# Substitutions in a minibinder against a DUF3263 domain-containing protein

The target is a DUF3263 domain-containing protein from unclassified Aeromicrobium.

Target sequence: MTAEDAVDETQDVEPTSRPRDVITESDHELIKIWSQAWRYPGMRNAKVMEVTGLSVTRAAQRLNELIDMPEALAAHPVEVNRLQRIRRKVPATVTGP

Starting binder sequence: SERRERYKRILEILFEIFGISDEDRKKLEKEIISALEEGGEDSDEDIIITAIMLFYSYLPYLQ

Computed backbone of the complex, before any changes:
Amino acid sequence: MTAEDAVDETQDVEPTSRPRDVITESDHELIKIWSQAWRYPGMRNAKVMEVTGLSVTRAAQRLNELIDMPEALAAHPVEVNRLQRIRRKVPATVTGP
Amino acid sequence: SERRERYKRILEILFEIFGISDEDRKKLEKEIISALEEGGEDSDEDIIITAIMLFYSYLPYLQ
């Protein structure tokens, strides 16, 4: 009896090996979408998923990376500065033990 | 759950830092906890980062 246990290559790892300092088209769109005045949070979250394929939590983490990048600041100065200011309001003690 | 309770504790601190009104806290807490639970965030740093980035669209008086 041959038990064919070939593991199907179903869960391809998200290719995150690209240099983090390279801003993609979807990164630009993410910053634009996040910066709009959204009356309803669900609408922003749905738009983010539609355009970037990211959950809102993964998009938030990507934004945190993006706002440290000079290219993002150069392209979206108002938006990046505001996000940096919001991040700076949180003291290190809240980031936990 | 204990994870949801931890989310609530962290959000309470953030609401105080950003001066969020009691009325807005109810709306923001519901939406942000739902997002955190869906994402399964488990580290305090990731929880805080997610929450503050979500505040951006909900706090028009922040700049």

Every structure and binding outcome here is computed, and none has been measured.

## Step 1: lysine in place of Pro60

With lysine in place of the binder's Pro60, the predicted bond with the target is weaker than in the starting design, which remains the running best. This loop proline only grazes target Arg82. Lysine rests against target Ser35 and hydrogen-bonds to its backbone, but binder Tyr58 loses its packing and hydrogen bond with target Arg44, a loss that may outweigh the gain.

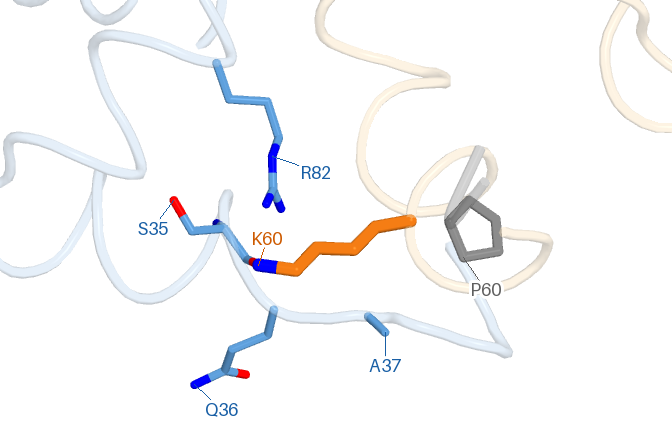
Lysine (orange) in place of binder Pro60 (gray), with target Ser35, Gln36, Ala37 and Arg82 in blue. The close-ups each come from a single predicted structure, whose polar contacts are dashed; the text counts only contacts that most of the models share.

## Step 2: tryptophan in place of Asp44

The computed effect of tryptophan in place of Asp44 is unfavorable. In the binder's third helix, aspartate brushes target Thr95 and Gly96. Tryptophan also reaches target Val94, but just as lightly, so its large ring probably stays exposed with little packing in return.

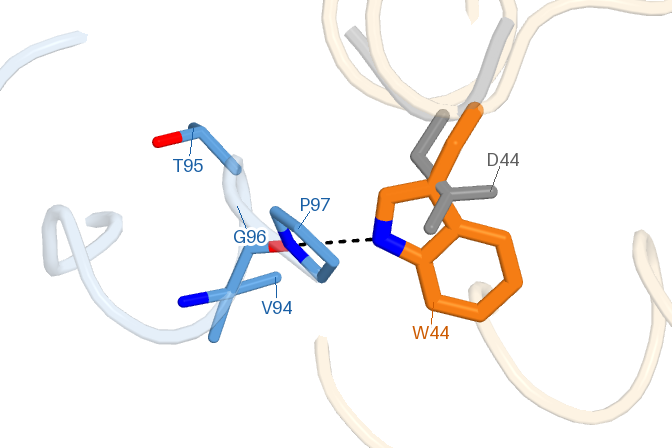
Tryptophan in place of binder Asp44, with target Val94, Thr95 and Gly96.

## Step 3: serine in place of Ala35

Put simply, serine in place of Ala35 is predicted to make the binder stick less tightly. Either residue, in the binder's second helix, only skims target Val56 and Thr57. However, the binder shifts, and its Tyr58 again lets go of target Arg44, suggesting an indirect cost.

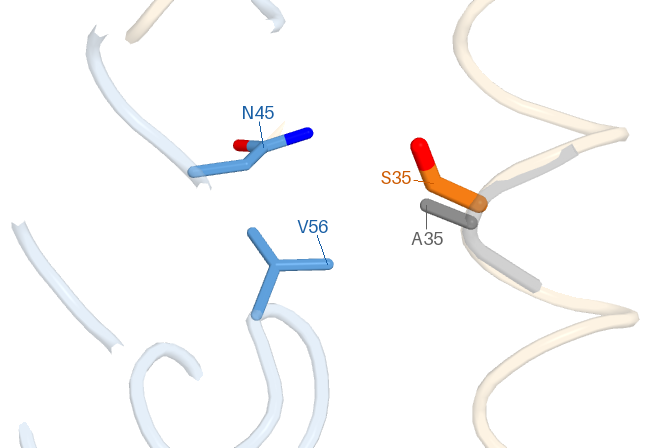
Serine in place of binder Ala35, with target Asn45 and Val56.

## Step 4: phenylalanine in place of Tyr56

With phenylalanine in place of Tyr56, modelled binding is far weaker than in the running best. This third-helix tyrosine lies against target Trp34, Ser35, Arg82, Leu83 and Ile86, whereas phenylalanine meets only Ile86 and Val90. The binder shifts: its Met53 loses its packing and backbone hydrogen bond with target Trp34, and its Ile52 leaves target Arg87. New contacts with target Leu63 and Trp38 do not compensate. The hydroxyl may help hold the ring in its partly polar site.

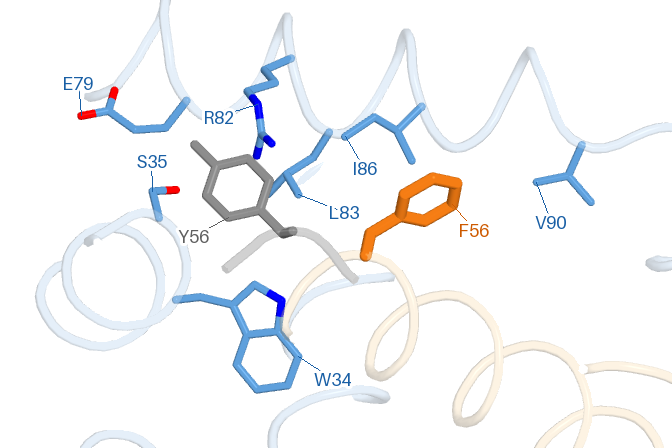
Phenylalanine in place of binder Tyr56, with target Trp34, Ser35, Arg82, Leu83, Ile86 and Val90.

## Step 5: leucine in place of Tyr58

Leucine in place of Tyr58 has a strongly unfavorable predicted effect on binding. The loop tyrosine sits against target Pro41 and Arg44 and hydrogen-bonds to the arginine. Leucine offers neither a flat ring nor a hydroxyl, a plausible cause, although the variant cannot be placed reliably enough to read its contacts.

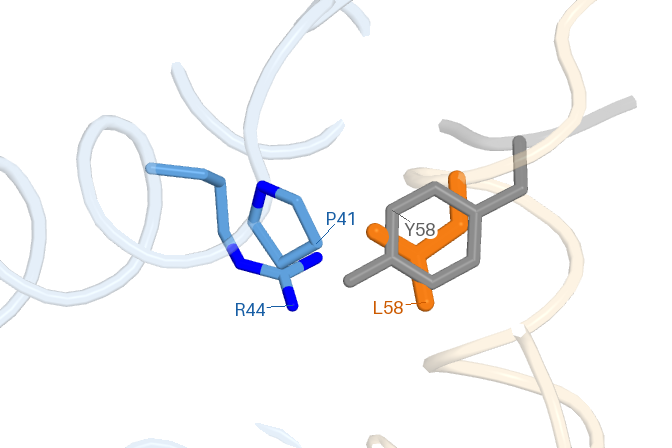
Leucine in place of binder Tyr58, with target Pro41 and Arg44.

## Step 6: threonine in place of Leu36

Threonine in place of Leu36 is expected to loosen the binder's hold. Both residues make only glancing contact with target Thr57 from the second helix. Elsewhere, gains include a salt bridge from binder Asp42 to target Arg58, while packing against target Trp34, Thr57 and Arg87 thins. Threonine suits helices less well than leucine, which might underlie the rearrangement.

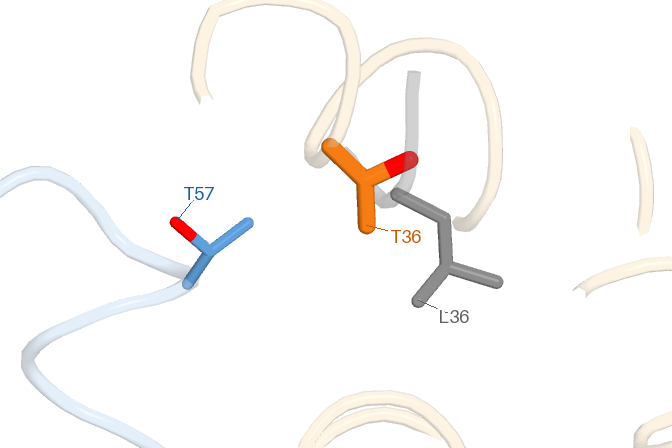
Threonine in place of binder Leu36, with target Thr57.

## Step 7: aspartate in place of Leu54

In the variant with aspartate in place of Leu54, predicted binding is far weaker than in the running best. Leucine, in the third helix, presses against target Trp34, while the variant has no dependable binding position. Burying a negative charge against that aromatic ring would probably be costly.

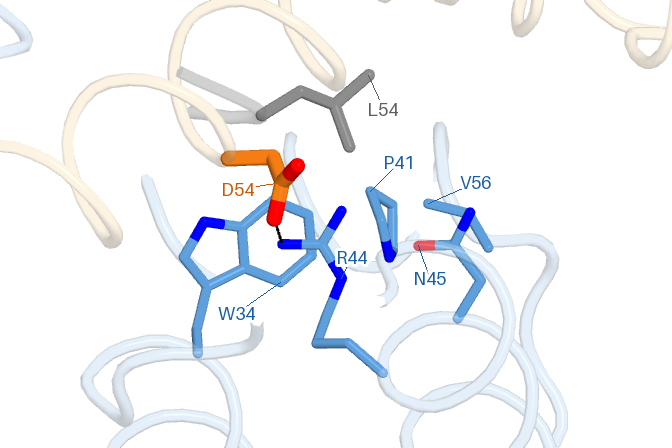
Aspartate in place of binder Leu54, with target Trp34, Pro41, Arg44 and Val56.

## Step 8: valine in place of Thr50

The computed effect of valine in place of Thr50 is favorable, and this variant becomes the running best. Threonine, in the third helix, packs against target Thr57; valine keeps that contact and adds target Ala60. Trading a hydroxyl for a methyl preserves the shape and probably better suits the nonpolar alanine.

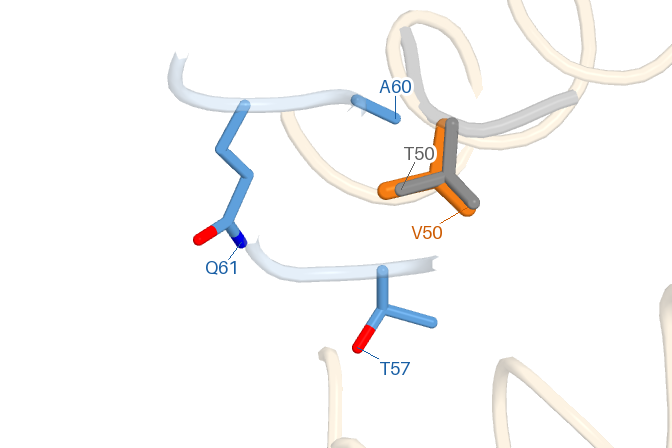
Valine in place of binder Thr50, with target Thr57, Ala60 and Gln61.

## Step 9: isoleucine in place of Gly39

Isoleucine in place of Gly39 is predicted to make the binder, now carrying Val50, stick much less tightly. A faint second-helix contact with target Thr57 becomes real packing. Yet binder Glu41 loses its hydrogen bond to target Gln61, and binder Ile52 and Met53 leave target Arg87 and Asn64, respectively. The added bulk may keep the surrounding interface from settling.

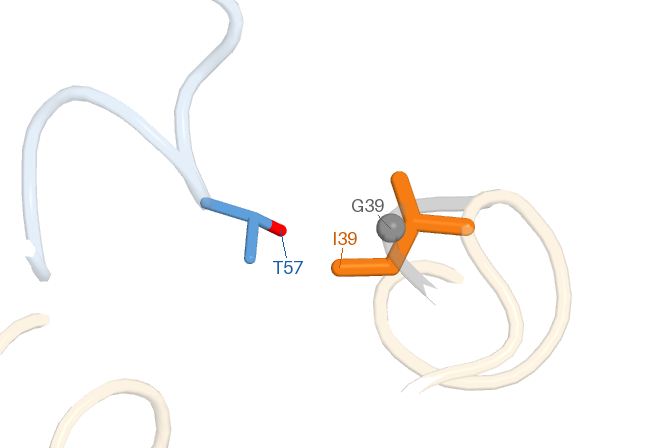
Isoleucine in place of binder Gly39, with target Thr57.

## Step 10: glutamine in place of Ile48

With glutamine in place of Ile48, the modelled bond with the target is far weaker than in the running best. This third-helix isoleucine nestles against target Val90, Val94 and Thr95. The variant's placement is too uncertain to interpret, but a polar amide is probably a poor match for that largely hydrophobic patch.

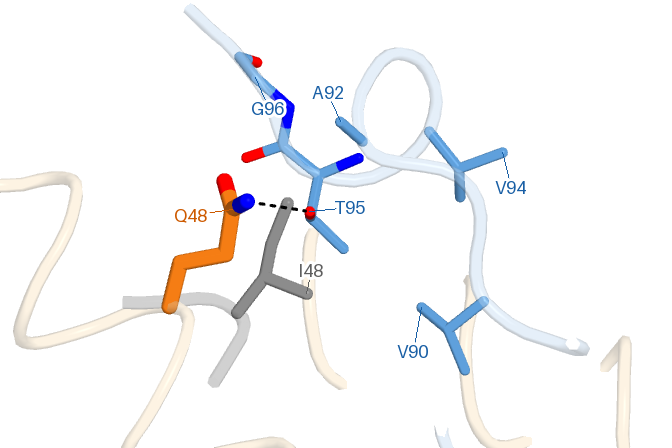
Glutamine in place of binder Ile48, with target Val90, Val94 and Thr95.

## Step 11: valine in place of Ile49

Valine in place of Ile49 has roughly no effect on predicted binding and is not carried forward. Both side chains meet target Asn64 from the third helix, so isoleucine's extra carbon appears dispensable. A new salt bridge between binder Glu31 and target Arg44 brings no evident net gain.

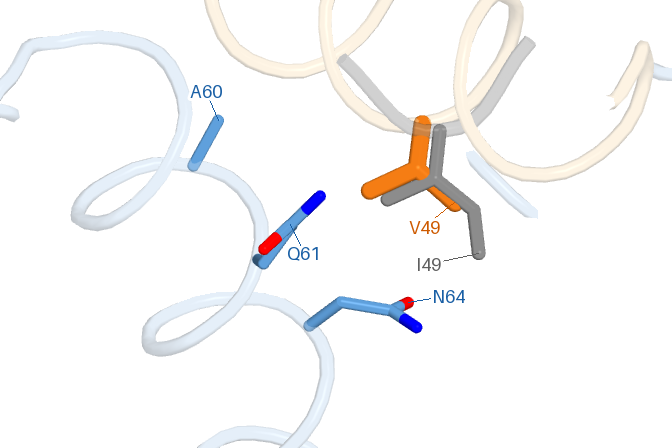
Valine in place of binder Ile49, with target Ala60, Gln61 and Asn64.

## Step 12: threonine in place of Ile49

Threonine in place of Ile49 is expected to leave the binder sticking about as before, so isoleucine stays. Contact with target Asn64 persists, while binder Ile17 gains packing against target Lys89 and binder Tyr56 hydrogen-bonds to target Ser35. The polar asparagine next to this position may explain why a hydroxyl is tolerated.

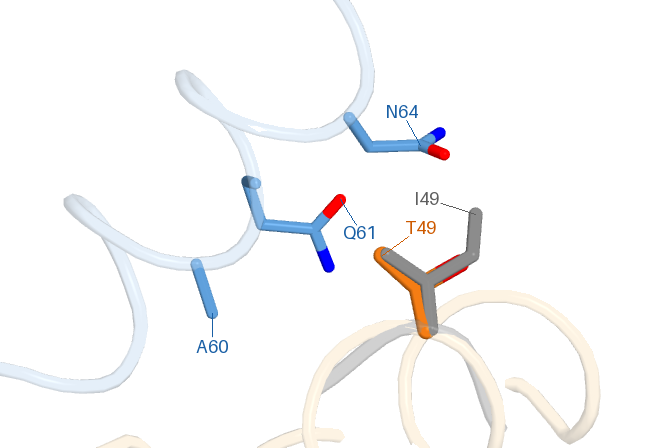
Threonine in place of binder Ile49, with target Ala60, Gln61 and Asn64.

## Step 13: proline in place of Glu41

With proline in place of Glu41, computed binding is weaker than in the running best. The loop glutamate hydrogen-bonds to target Gln61, whereas proline makes no lasting contact. Losing that bond, or stiffening the loop, may outweigh the binder's new contacts elsewhere with target Arg44 and Ile86.

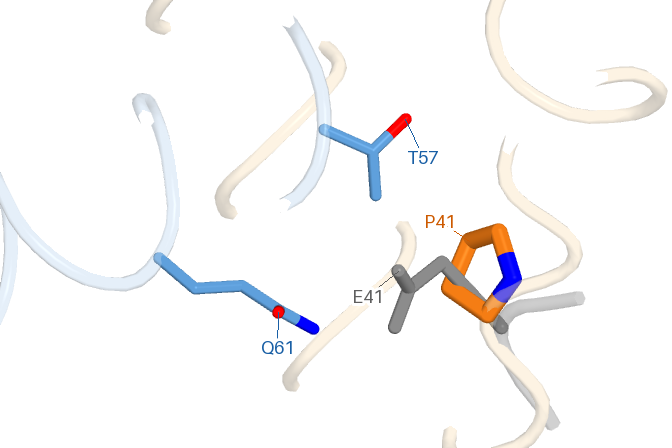
Proline in place of binder Glu41, with target Thr57 and Gln61.

## Step 14: proline in place of Leu36

The predicted effect of proline in place of Leu36 is unfavorable. The light touch on target Thr57 disappears, as does the hydrogen bond from binder Glu41 to target Gln61, though binder Glu31 gains a salt bridge to target Arg44. Proline lacks a backbone amide hydrogen and may distort the second helix and the following loop.

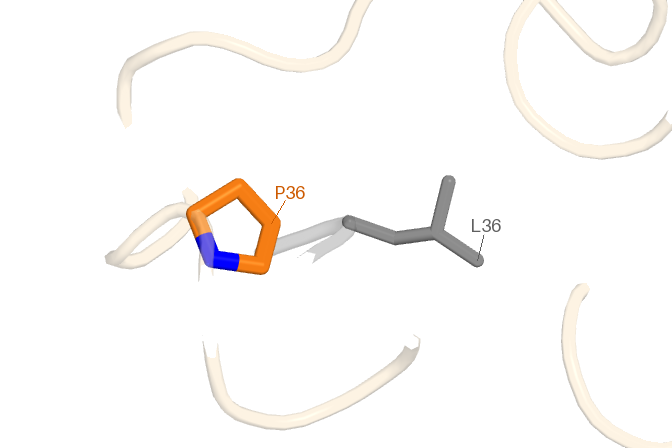
Proline in place of binder Leu36, with the old binder laid onto the new pose and no target residue close enough to draw.

## Step 15: tyrosine in place of Val50

Put simply, tyrosine in place of Val50 makes the modelled binder stick less tightly. The ring keeps valine's contacts with target Thr57 and Ala60 and adds Trp34 and Val56. New hydrogen bonds form elsewhere, but binder Glu41 loses its bond to target Gln61, and binder Ile13 and Ile48 leave target Val94 and Val90, respectively. The site seems to prefer a compact nonpolar group.

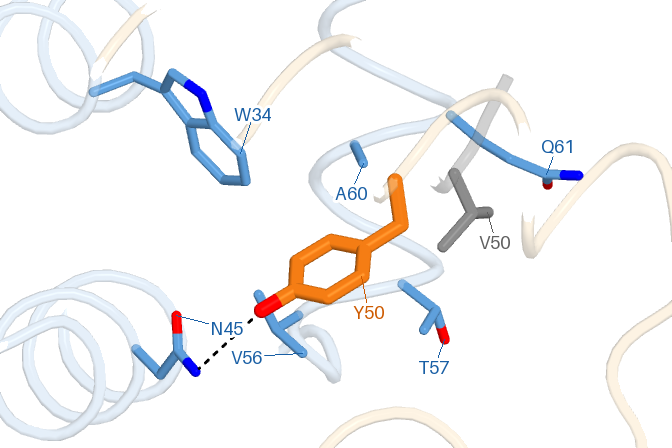
Tyrosine in place of binder Val50, with target Trp34, Val56, Thr57 and Ala60.

## Step 16: glutamate in place of Leu36

With glutamate in place of Leu36, predicted binding is far weaker than in the running best. Leucine hardly reaches target Thr57 and the variant cannot be positioned with confidence, so contacts do not explain the drop. Taken with threonine and proline, the result suggests that a hydrophobic, helix-friendly residue here supports the binder's own fold.

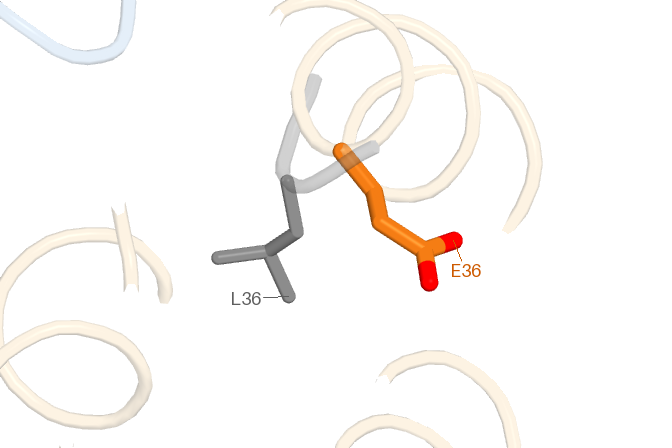
Glutamate in place of binder Leu36, with no target residue close enough to draw.

## Step 17: glutamine in place of Ser57

Glutamine in place of Ser57 has a favorable computed effect on binding and joins Val50 in the running best. The loop serine touches target Trp34 and hydrogen-bonds to target Arg44; the longer glutamine bonds instead to the backbone of target Gln36. Binder Glu31 now forms a salt bridge with target Arg44, and binder Ile17 and Leu59 gain packing against target Lys89 and Ile86, respectively, although binder Tyr58 leaves target Pro41. The benefit may come from both the new hydrogen bond and these wider adjustments.

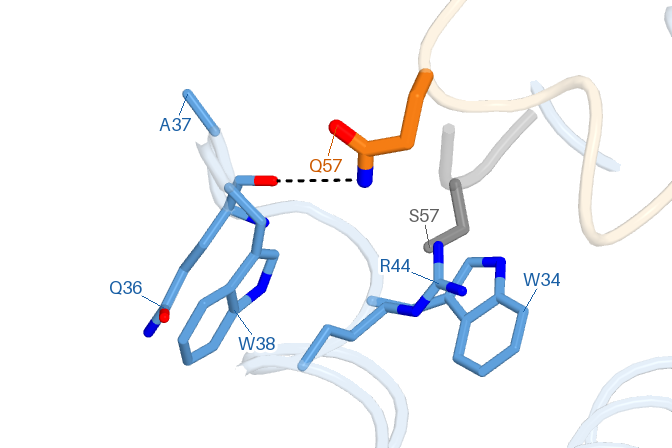
Glutamine in place of binder Ser57, with target Trp34, Gln36 and Arg44.

## Step 18: glycine in place of Ala51

Glycine in place of Ala51 is predicted to loosen the binder's hold greatly. Neither residue keeps any regular contact with the target. Nearby, binder Ile52 leaves target Val90 while binder Ile49 picks up target Ala60. Glycine's flexibility may destabilize the third helix, which supplies much of the interface.

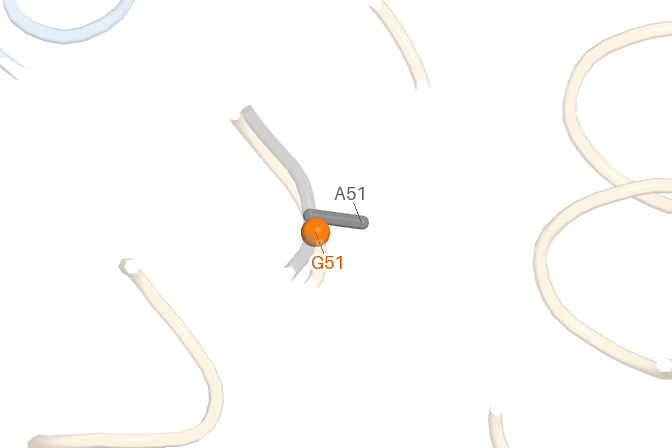
Glycine in place of binder Ala51, with no target residue near enough to show.

## Step 19: glutamate in place of Asp44

With glutamate in place of Asp44, modelled binding is about as strong as in the running best, and aspartate stays. Aspartate skims target Thr95 and Gly96, and glutamate only Thr95. Unlike tryptophan, glutamate keeps the charge and adds little bulk, which may be all this peripheral site needs.

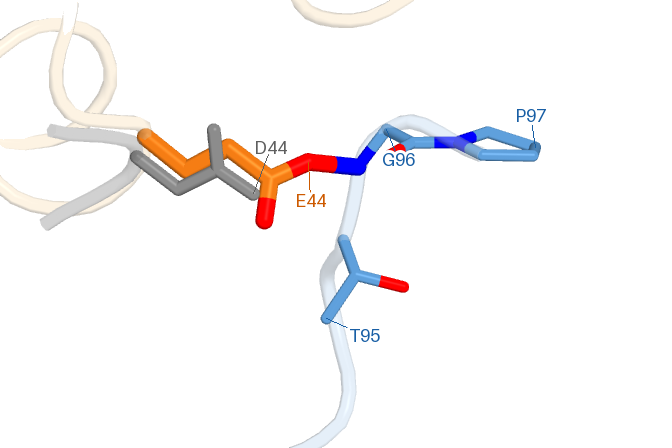
Glutamate in place of binder Asp44, with target Thr95, Gly96 and Pro97.

## The final design: valine in place of Thr50 and glutamine in place of Ser57

The best design overall carries these two substitutions. It is predicted to bind far better than the starting design, with a confidently modelled interface.

Final binder sequence: SERRERYKRILEILFEIFGISDEDRKKLEKEIISALEEGGEDSDEDIIIVAIMLFYQYLPYLQ

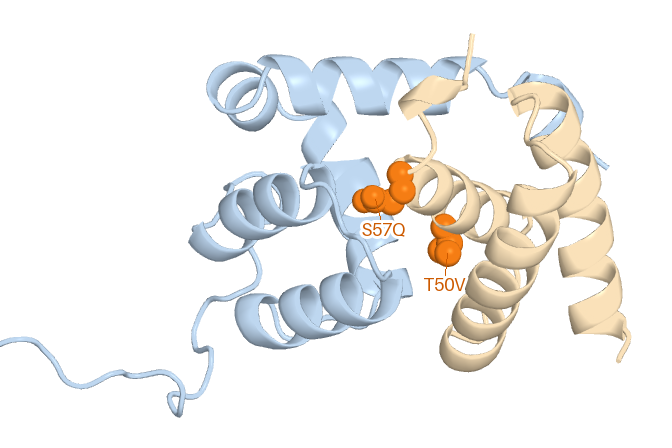
The final complex, with the target pale blue, the binder pale orange, and binder Val50 and Gln57 side chains as orange spheres.

## What this target wants from a binder

The predictions favor a stable third helix with a largely hydrophobic face. Binder Ile48 and Ile52, joined by Ile13, Leu14, Ile17 and Phe18 from the first helix, cover the target between Ile86 and Thr95. Binder Met53, Leu54 and Tyr56 gather around target Trp34.

On the binder, the predictions prefer compact, nonpolar valine at 50, tyrosine over phenylalanine at 56, and tyrosine over leucine at 58. They also favor glutamine at 57, reaching the backbone of target Gln36, and glutamate at 41, bonding to target Gln61. Binder position 49 accepts isoleucine, valine or threonine, and 44 accepts either acidic residue.

The predictions argue against polar or charged replacements at binder positions 48 and 54, bulky ones at 39, 44 and 50, and proline at 41. They also favor keeping binder Ala35, Leu36, Ala51 and Pro60, despite their scant contact with the target. Extra contacts at one position can come at the expense of the wider interface.